Designing a nanobody against insulin receptor substrate 1

An aspartate on a loop of insulin receptor substrate 1 marks this site, offering a charged side chain and a polar backbone beside the target's strands. The binder is a nanobody, whose binding loops are CDR1, CDR2 and CDR3.

Target sequence: KEVWQVILKPKGLGQTKNLIGIYRLCLTSKTISFVKLNSEAAAVVLQLMNIRRCGHSENFFFIEVGRSAVTGPGEFWMQVDDSVVAQNMHETILEAMRAMSDAFR

Starting nanobody: QVQLVESGGGLVQAEGSLRLSCLVSGDDLDLYIPGWYRQAPGKQREFVARITISGSLNYADSVRGRFTISKDNSKKTLYLQMGSLQPEDTAVYYCRLEDFPDYWGQGTQVTVSS

In silico complex, binder last:
Amino acid sequence: KEVWQVILKPKGLGQTKNLIGIYRLCLTSKTISFVKLNSEAAAVVLQLMNIRRCGHSENFFFIEVGRSAVTGPGEFWMQVDDSVVAQNMHETILEAMRAMSDAFR
Amino acid sequence: QVQLVESGGGLVQAEGSLRLSCLVSGDDLDLYIPGWYRQAPGKQREFVARITISGSLNYADSVRGRFTISKDNSKKTLYLQMGSLQPEDTAVYYCRLEDFPDYWGQGTQVTVSS
């Protein structure tokens, strides 16, 4: 299981769902959760099956979700410490998405 | 609209100290990764220091041990305490908030005389 500290940006679903600021992004085999700093409860839980794509540029990372997501369709944009972290997040989350897709077949 | 205003620069003798401030208006400082950069005449802008999301402090090798970056989110201010200043530290110092696109201040001149 992986955890990253991120800044959710006021863009896309961050703006429309007021999910802005410092969060922990928690990855399991089936979900990505955003947990606000100093909270134990996830503010949102996304099923990996509902993620359409993700990517990074420099120290930014994004996740696009489809209409079946609990938030409805849109994107989360987030900033991470540096480009190495962004690349590692991208590779790790892609691997989890592929593993979920293979298991679902 | 986010704006950055640097202050605290000036002329100082070698081995002296200065404290730079960067006041952020238009948004909360803690929504960004803040840092300091500098540009000496005829050179490219170079990294000096930044504060990561986790609160770790990153410094350029040339200033490690002499400069200290800090911030006060309630005052929306980023600081750079510069000690043991040398002539090669002479530059315009810029504060930066990492975003897309980045926010930059207009800079404050630091001149270190021998």

Numbering runs sequentially along each chain, not by an antibody scheme. At the start, CDR2 meets that aspartate, target D81, while CDR1 and CDR3 reach target K9. Every structure and binding change here is computed rather than measured. Each mutant is made from the template, the best design so far, and compared with it.

1. Q: What does I53A, a shortening in CDR2, do? A: Predicted affinity rises, and the mutant becomes the template. Isoleucine lies against target Q5, V6, I7 and V80, with its backbone hydrogen-bonded to D81. Alanine keeps the I7, V80 and D81 contacts and adds a backbone bond to Q5, while binder T52 and S54 gain hydrogen bonds to D81. The smaller side chain probably lets the loop settle closer.

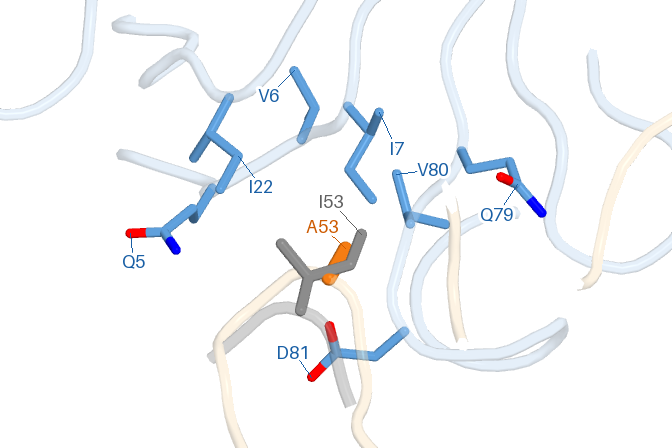
I53A, with the old side chain gray, the new one orange and target residues, including Q5, I7, V80 and D81, blue. The close-ups each come from a single predicted structure, whose polar contacts are dashed; the text counts only contacts that most of the models share.

2. Q: How does D99Y in CDR3 fare? A: Predicted affinity falls sharply, so D99 stays. The aspartate forms a salt bridge with target K9, which neutral, bulky tyrosine cannot reproduce. The mutant cannot be placed on the target with confidence, so the lost charge pair is a likely cause rather than a visible one.

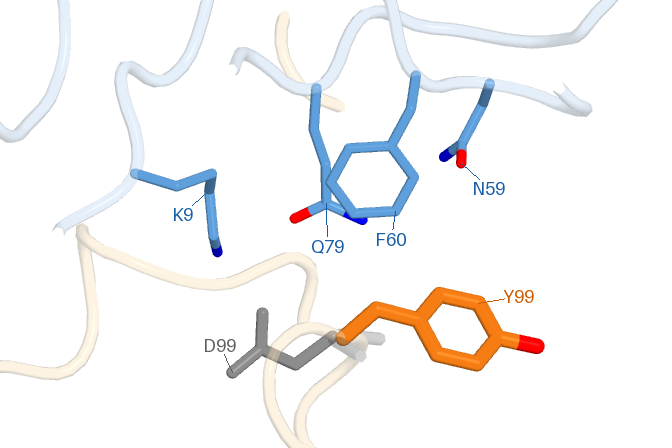
D99Y with target K9, N59, F60 and Q79.

3. Q: What follows from L31N/T52S, in CDR1 and CDR2? A: The pair raises predicted affinity, and both swaps join the template. N31 keeps the backbone hydrogen bond to target K9 but gives up leucine's contact with I20. S52, like threonine, rests against target D81 and hydrogen-bonds to it. Less bulk may suit these places, but neither swap can claim the gain alone.

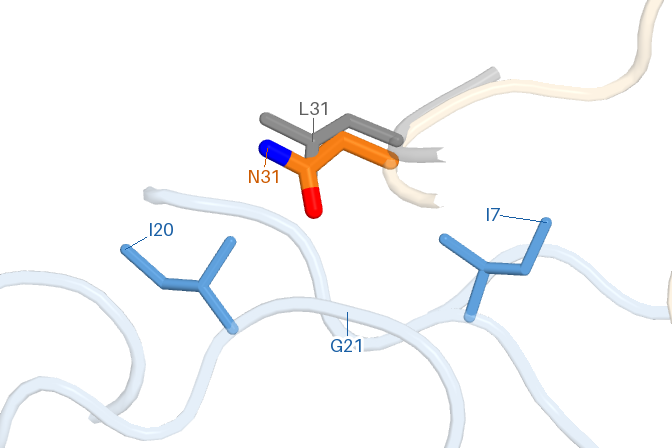
L31N with target I7, I20 and G21.

4. Q: Suppose A53I restores the original CDR2 residue? A: There is a large fall in predicted affinity, and alanine stays. Isoleucine adds side-chain contact with target Q5, V6 and D81 but loses the backbone bond to Q5. Binder S54 also loses its bond to Q5, and S52 lets go of D81. The extra bulk seems to prop the loop away from its partners.

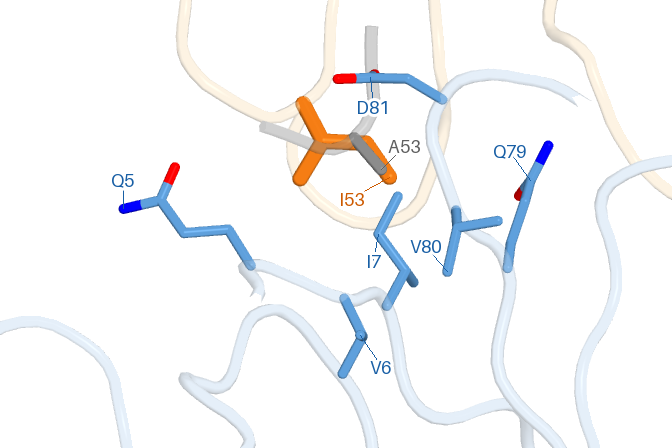
A53I among target Q5, V6, I7, V80 and D81.

5. Q: What about P101D in CDR3? A: Predicted affinity rises, and the swap is carried forward. Neither proline nor aspartate touches the target steadily. The change appears next door, where binder F100, already against target F60, now also meets K9, K11 and W77. Proline restricts the backbone, so removing it may free the loop to seat that aromatic ring.

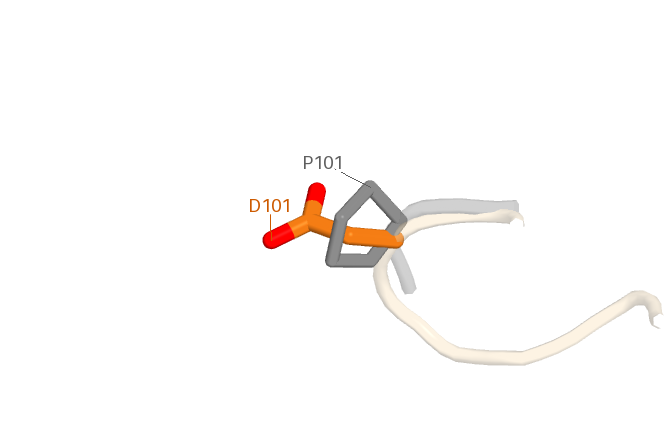
P101D, with no target residue near enough to draw.

6. Q: Where does F100W in CDR3 lead? A: Predicted affinity holds about level, and the template keeps F100. Tryptophan lies against the same target residues as phenylalanine: K9, K11, F60 and W77. This patch of aromatic rings and lysine carbon chains apparently accepts the larger ring without rewarding it.

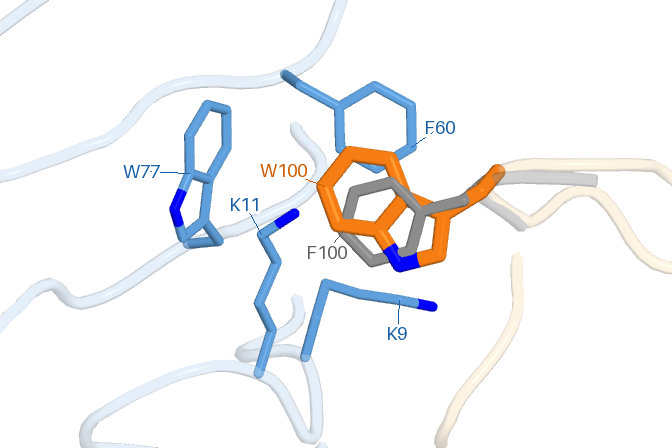
F100W with target K9, K11, F60 and W77.

7. Q: What happens when I33L moves a side-chain branch in CDR1? A: Predicted affinity falls steeply, and I33 remains. Isoleucine rests on target Q79. Leucine touches both Q79 and I7, while binder S52 loses its hydrogen bond to target D81. The new shape may disturb the fit of CDR2, though the contacts hardly explain so large a fall.

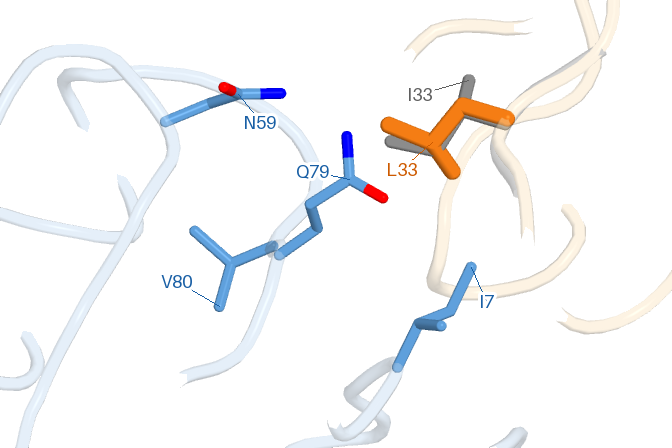
I33L with target I7, N59, Q79 and V80.

8. Q: And S52M in CDR2? A: Little changes in predicted affinity, so serine stays. Methionine still lies against target D81 but lacks serine's hydrogen bond to it. That bond appears dispensable on its own, or else the longer side chain makes up for it.

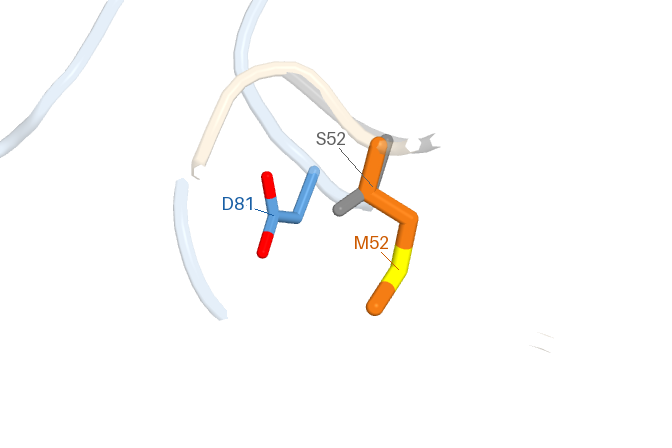
S52M beside target D81.

9. Q: What comes of removing a CDR1 charge with D30N? A: Predicted affinity is about the same, and D30 is retained. Aspartate and asparagine are similar in shape, and each rests against target I22. With a nonpolar partner, the charge seems to matter little.

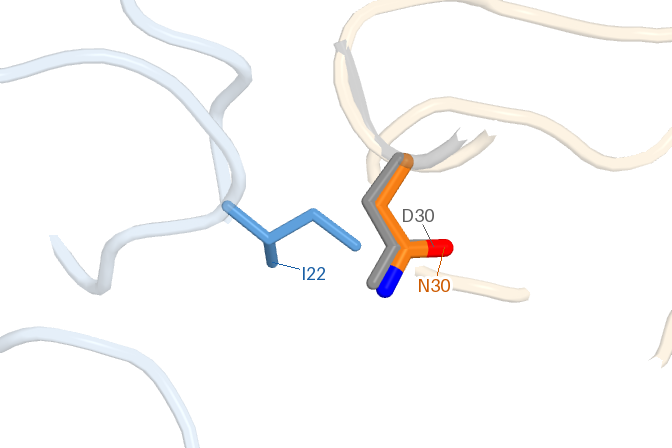
D30N beside target I22.

10. Q: How does the design respond to F100V in CDR3? A: Its predicted affinity falls, and the swap is dropped. Valine keeps the contact with target F60 but no longer reaches K9, K11 or W77. Being hydrophobic is apparently not enough here, since spanning this patch seems to take a broad ring.

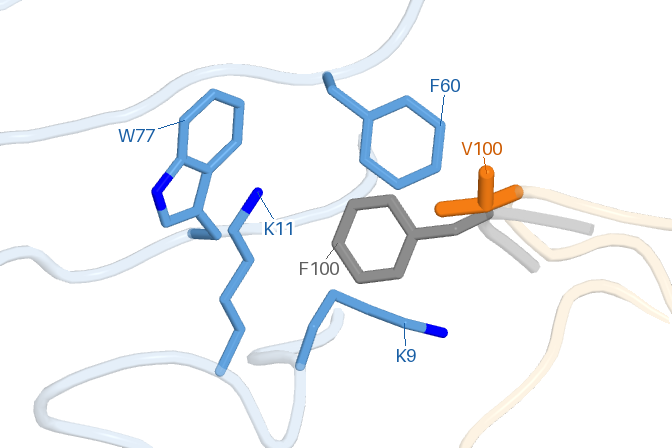
F100V with target K9, K11, F60 and W77.

11. Q: What does D99H bring to CDR3? A: A large fall in predicted affinity, leaving the template unchanged. Histidine lacks the negative charge that pairs aspartate with target K9, and the modelled complex has no reliable arrangement. As with tyrosine, the lost salt bridge is the likely cause, though both replacements also add bulk.

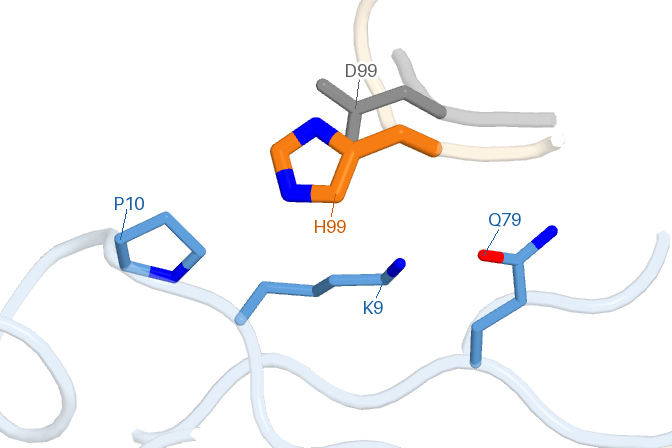
D99H with target K9, P10 and Q79.

12. Q: What if S54Q lengthens a polar side chain in CDR2? A: Predicted affinity falls, so S54 stays. Glutamine preserves serine's backbone bonds to target Q5 and D81 and its side-chain bond to D81, and it also presses against D81. No lost contact explains the result, though crowding or the cost of ordering a flexible side chain might.

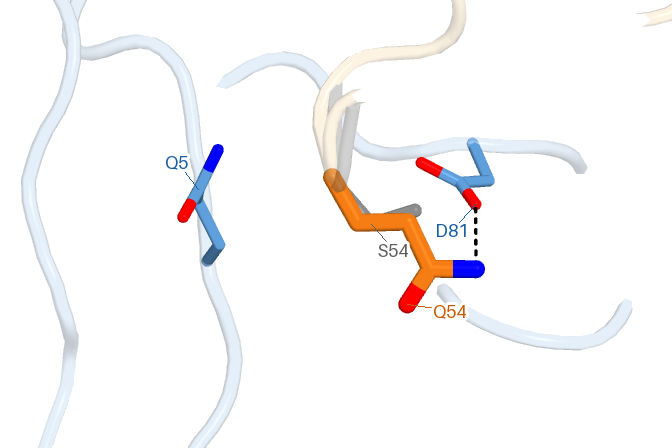
S54Q with target Q5 and D81.

13. Q: How do the neighbouring CDR1 swaps D30E/N31R turn out? A: Together they lower predicted affinity, and neither is kept. Where D30 rests on target I22, glutamate only grazes I7, I22 and K36. Arginine keeps the backbone bond to target K9 and adds contact with I20. The looser fit at binder position 30 or the added bulk and charge at 31 could be responsible.

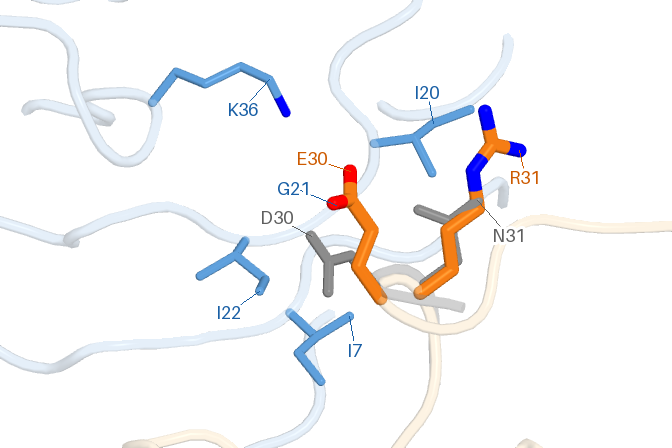
D30E/N31R with target I7, I20, I22 and K36.

14. Q: What is the effect of A53V in CDR2? A: Predicted affinity falls, and the template keeps alanine. Valine retains the backbone bonds to target Q5 and D81 and spreads its side-chain contact to Q5, V6 and D81. Yet binder S52 loses its hydrogen bond to D81, and S54 its backbone bond to Q5. Like isoleucine, valine seems to displace its neighbours.

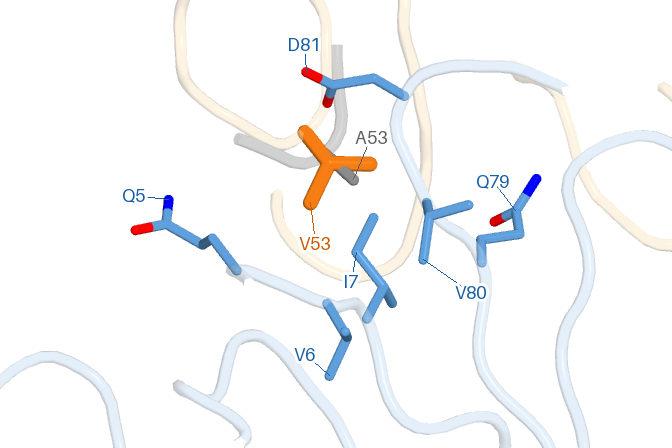
A53V among target Q5, V6, I7, V80 and D81.

15. Q: What becomes of the CDR3 mutant E98Q/F100L? A: Its predicted affinity falls a long way, and it is set aside. Q98 keeps glutamate's backbone bond to target Q79, but leucine reaches only F60, giving up K9, K11 and W77. Binder R50 and S52 also lose their hydrogen bonds to target D81. The missing ring recalls F100V, although the lost charge at 98 may contribute too.

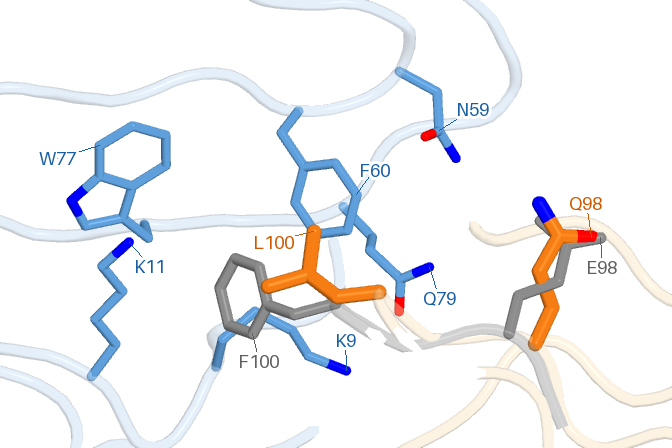
E98Q/F100L with target K9, K11, F60, W77 and Q79.

16. Q: What does one more carbon do, with N31Q in CDR1? A: It lowers predicted affinity, so N31 stays. Glutamine keeps the backbone bond to target K9 and gains contact with I20, which leucine and arginine also touch. Each of these longer residues belongs to a design ranked below its asparagine counterpart, suggesting that a short side chain fits better.

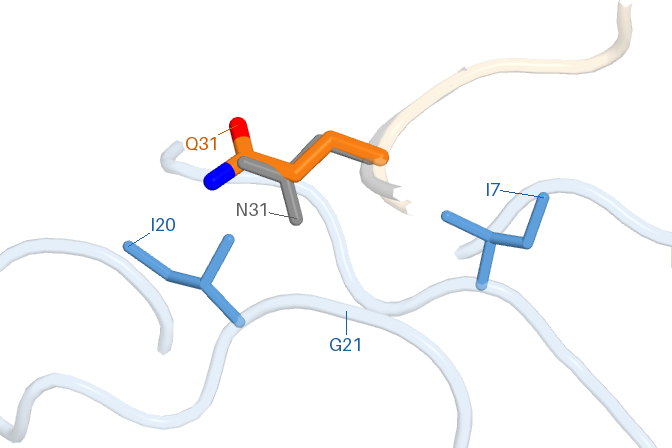
N31Q with target I7, I20 and G21.

17. Q: Suppose G55W gives a CDR2 glycine the largest side chain? A: Predicted affinity barely moves, and glycine remains. Glycine only brushes target Q5, whereas tryptophan lies against I22 and L37. Meanwhile binder S54 loses its backbone bond to Q5, so the gain and the loss may cancel.

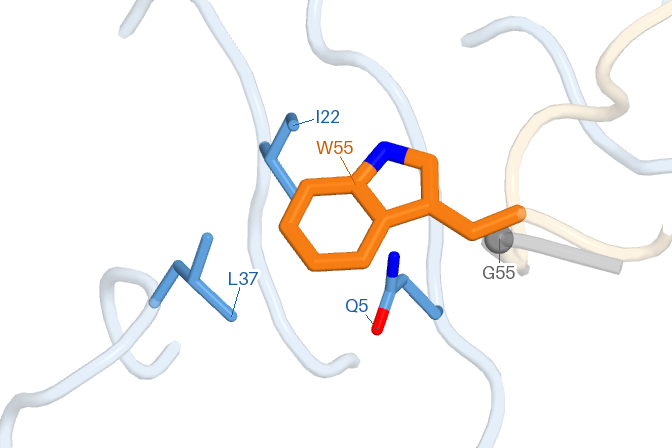
G55W with target Q5, I22 and L37.

18. Q: How does D30Y/S56A, in CDR1 and CDR2, compare? A: Predicted affinity falls, and the template stands. Tyrosine rests on target I22 as aspartate does, while alanine loses serine's faint contact with target D81. These small differences do not clearly explain the fall or assign it to either swap.

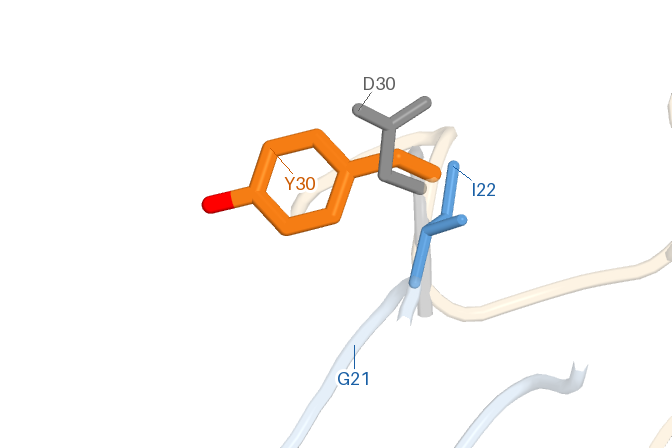
D30Y with target G21 and I22.

The best design carries L31N/T52S/I53A/P101D. Its predicted affinity is far above that of the starting nanobody, and its interface is modelled with confidence.

Final nanobody: QVQLVESGGGLVQAEGSLRLSCLVSGDDLDNYIPGWYRQAPGKQREFVARISASGSLNYADSVRGRFTISKDNSKKTLYLQMGSLQPEDTAVYYCRLEDFDDYWGQGTQVTVSS

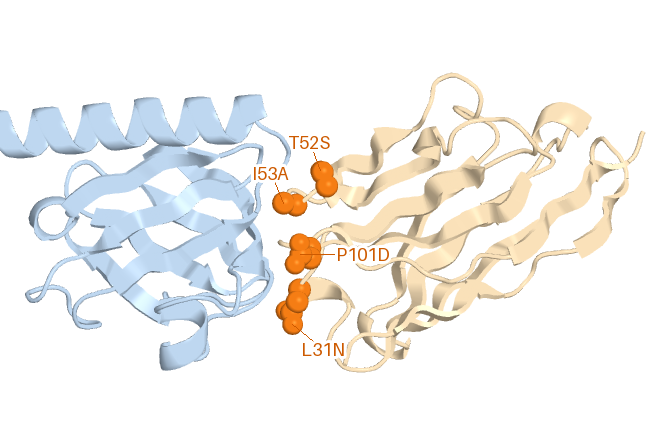
The final complex, with the target pale blue, the binder pale orange and the side chains that differ from the start as orange spheres.

What, then, does this target want? Around target Q5 and D81, the predictions favor a compact CDR2 that can hydrogen-bond through its backbone. That means alanine at binder position 53 and serine at 54, with R50 bonding to the backbone of D81. Position 52 is more tolerant, accepting serine or methionine.

In CDR3, they favor aspartate at 99 to pair with target K9, and an aromatic ring at 100 to span target K9, K11, F60 and W77. Aspartate is preferred to proline at 101, probably for how it seats that ring. Binder E98 and I33 meet target Q79, and a short asparagine at 31 suits the backbone bond to K9.

The predictions disfavor rings in place of binder D99, a smaller aliphatic residue at 100, leucine at 33, and longer side chains at 31, 53 or 54. At those last positions, a residue can touch more of the target and still lower predicted affinity.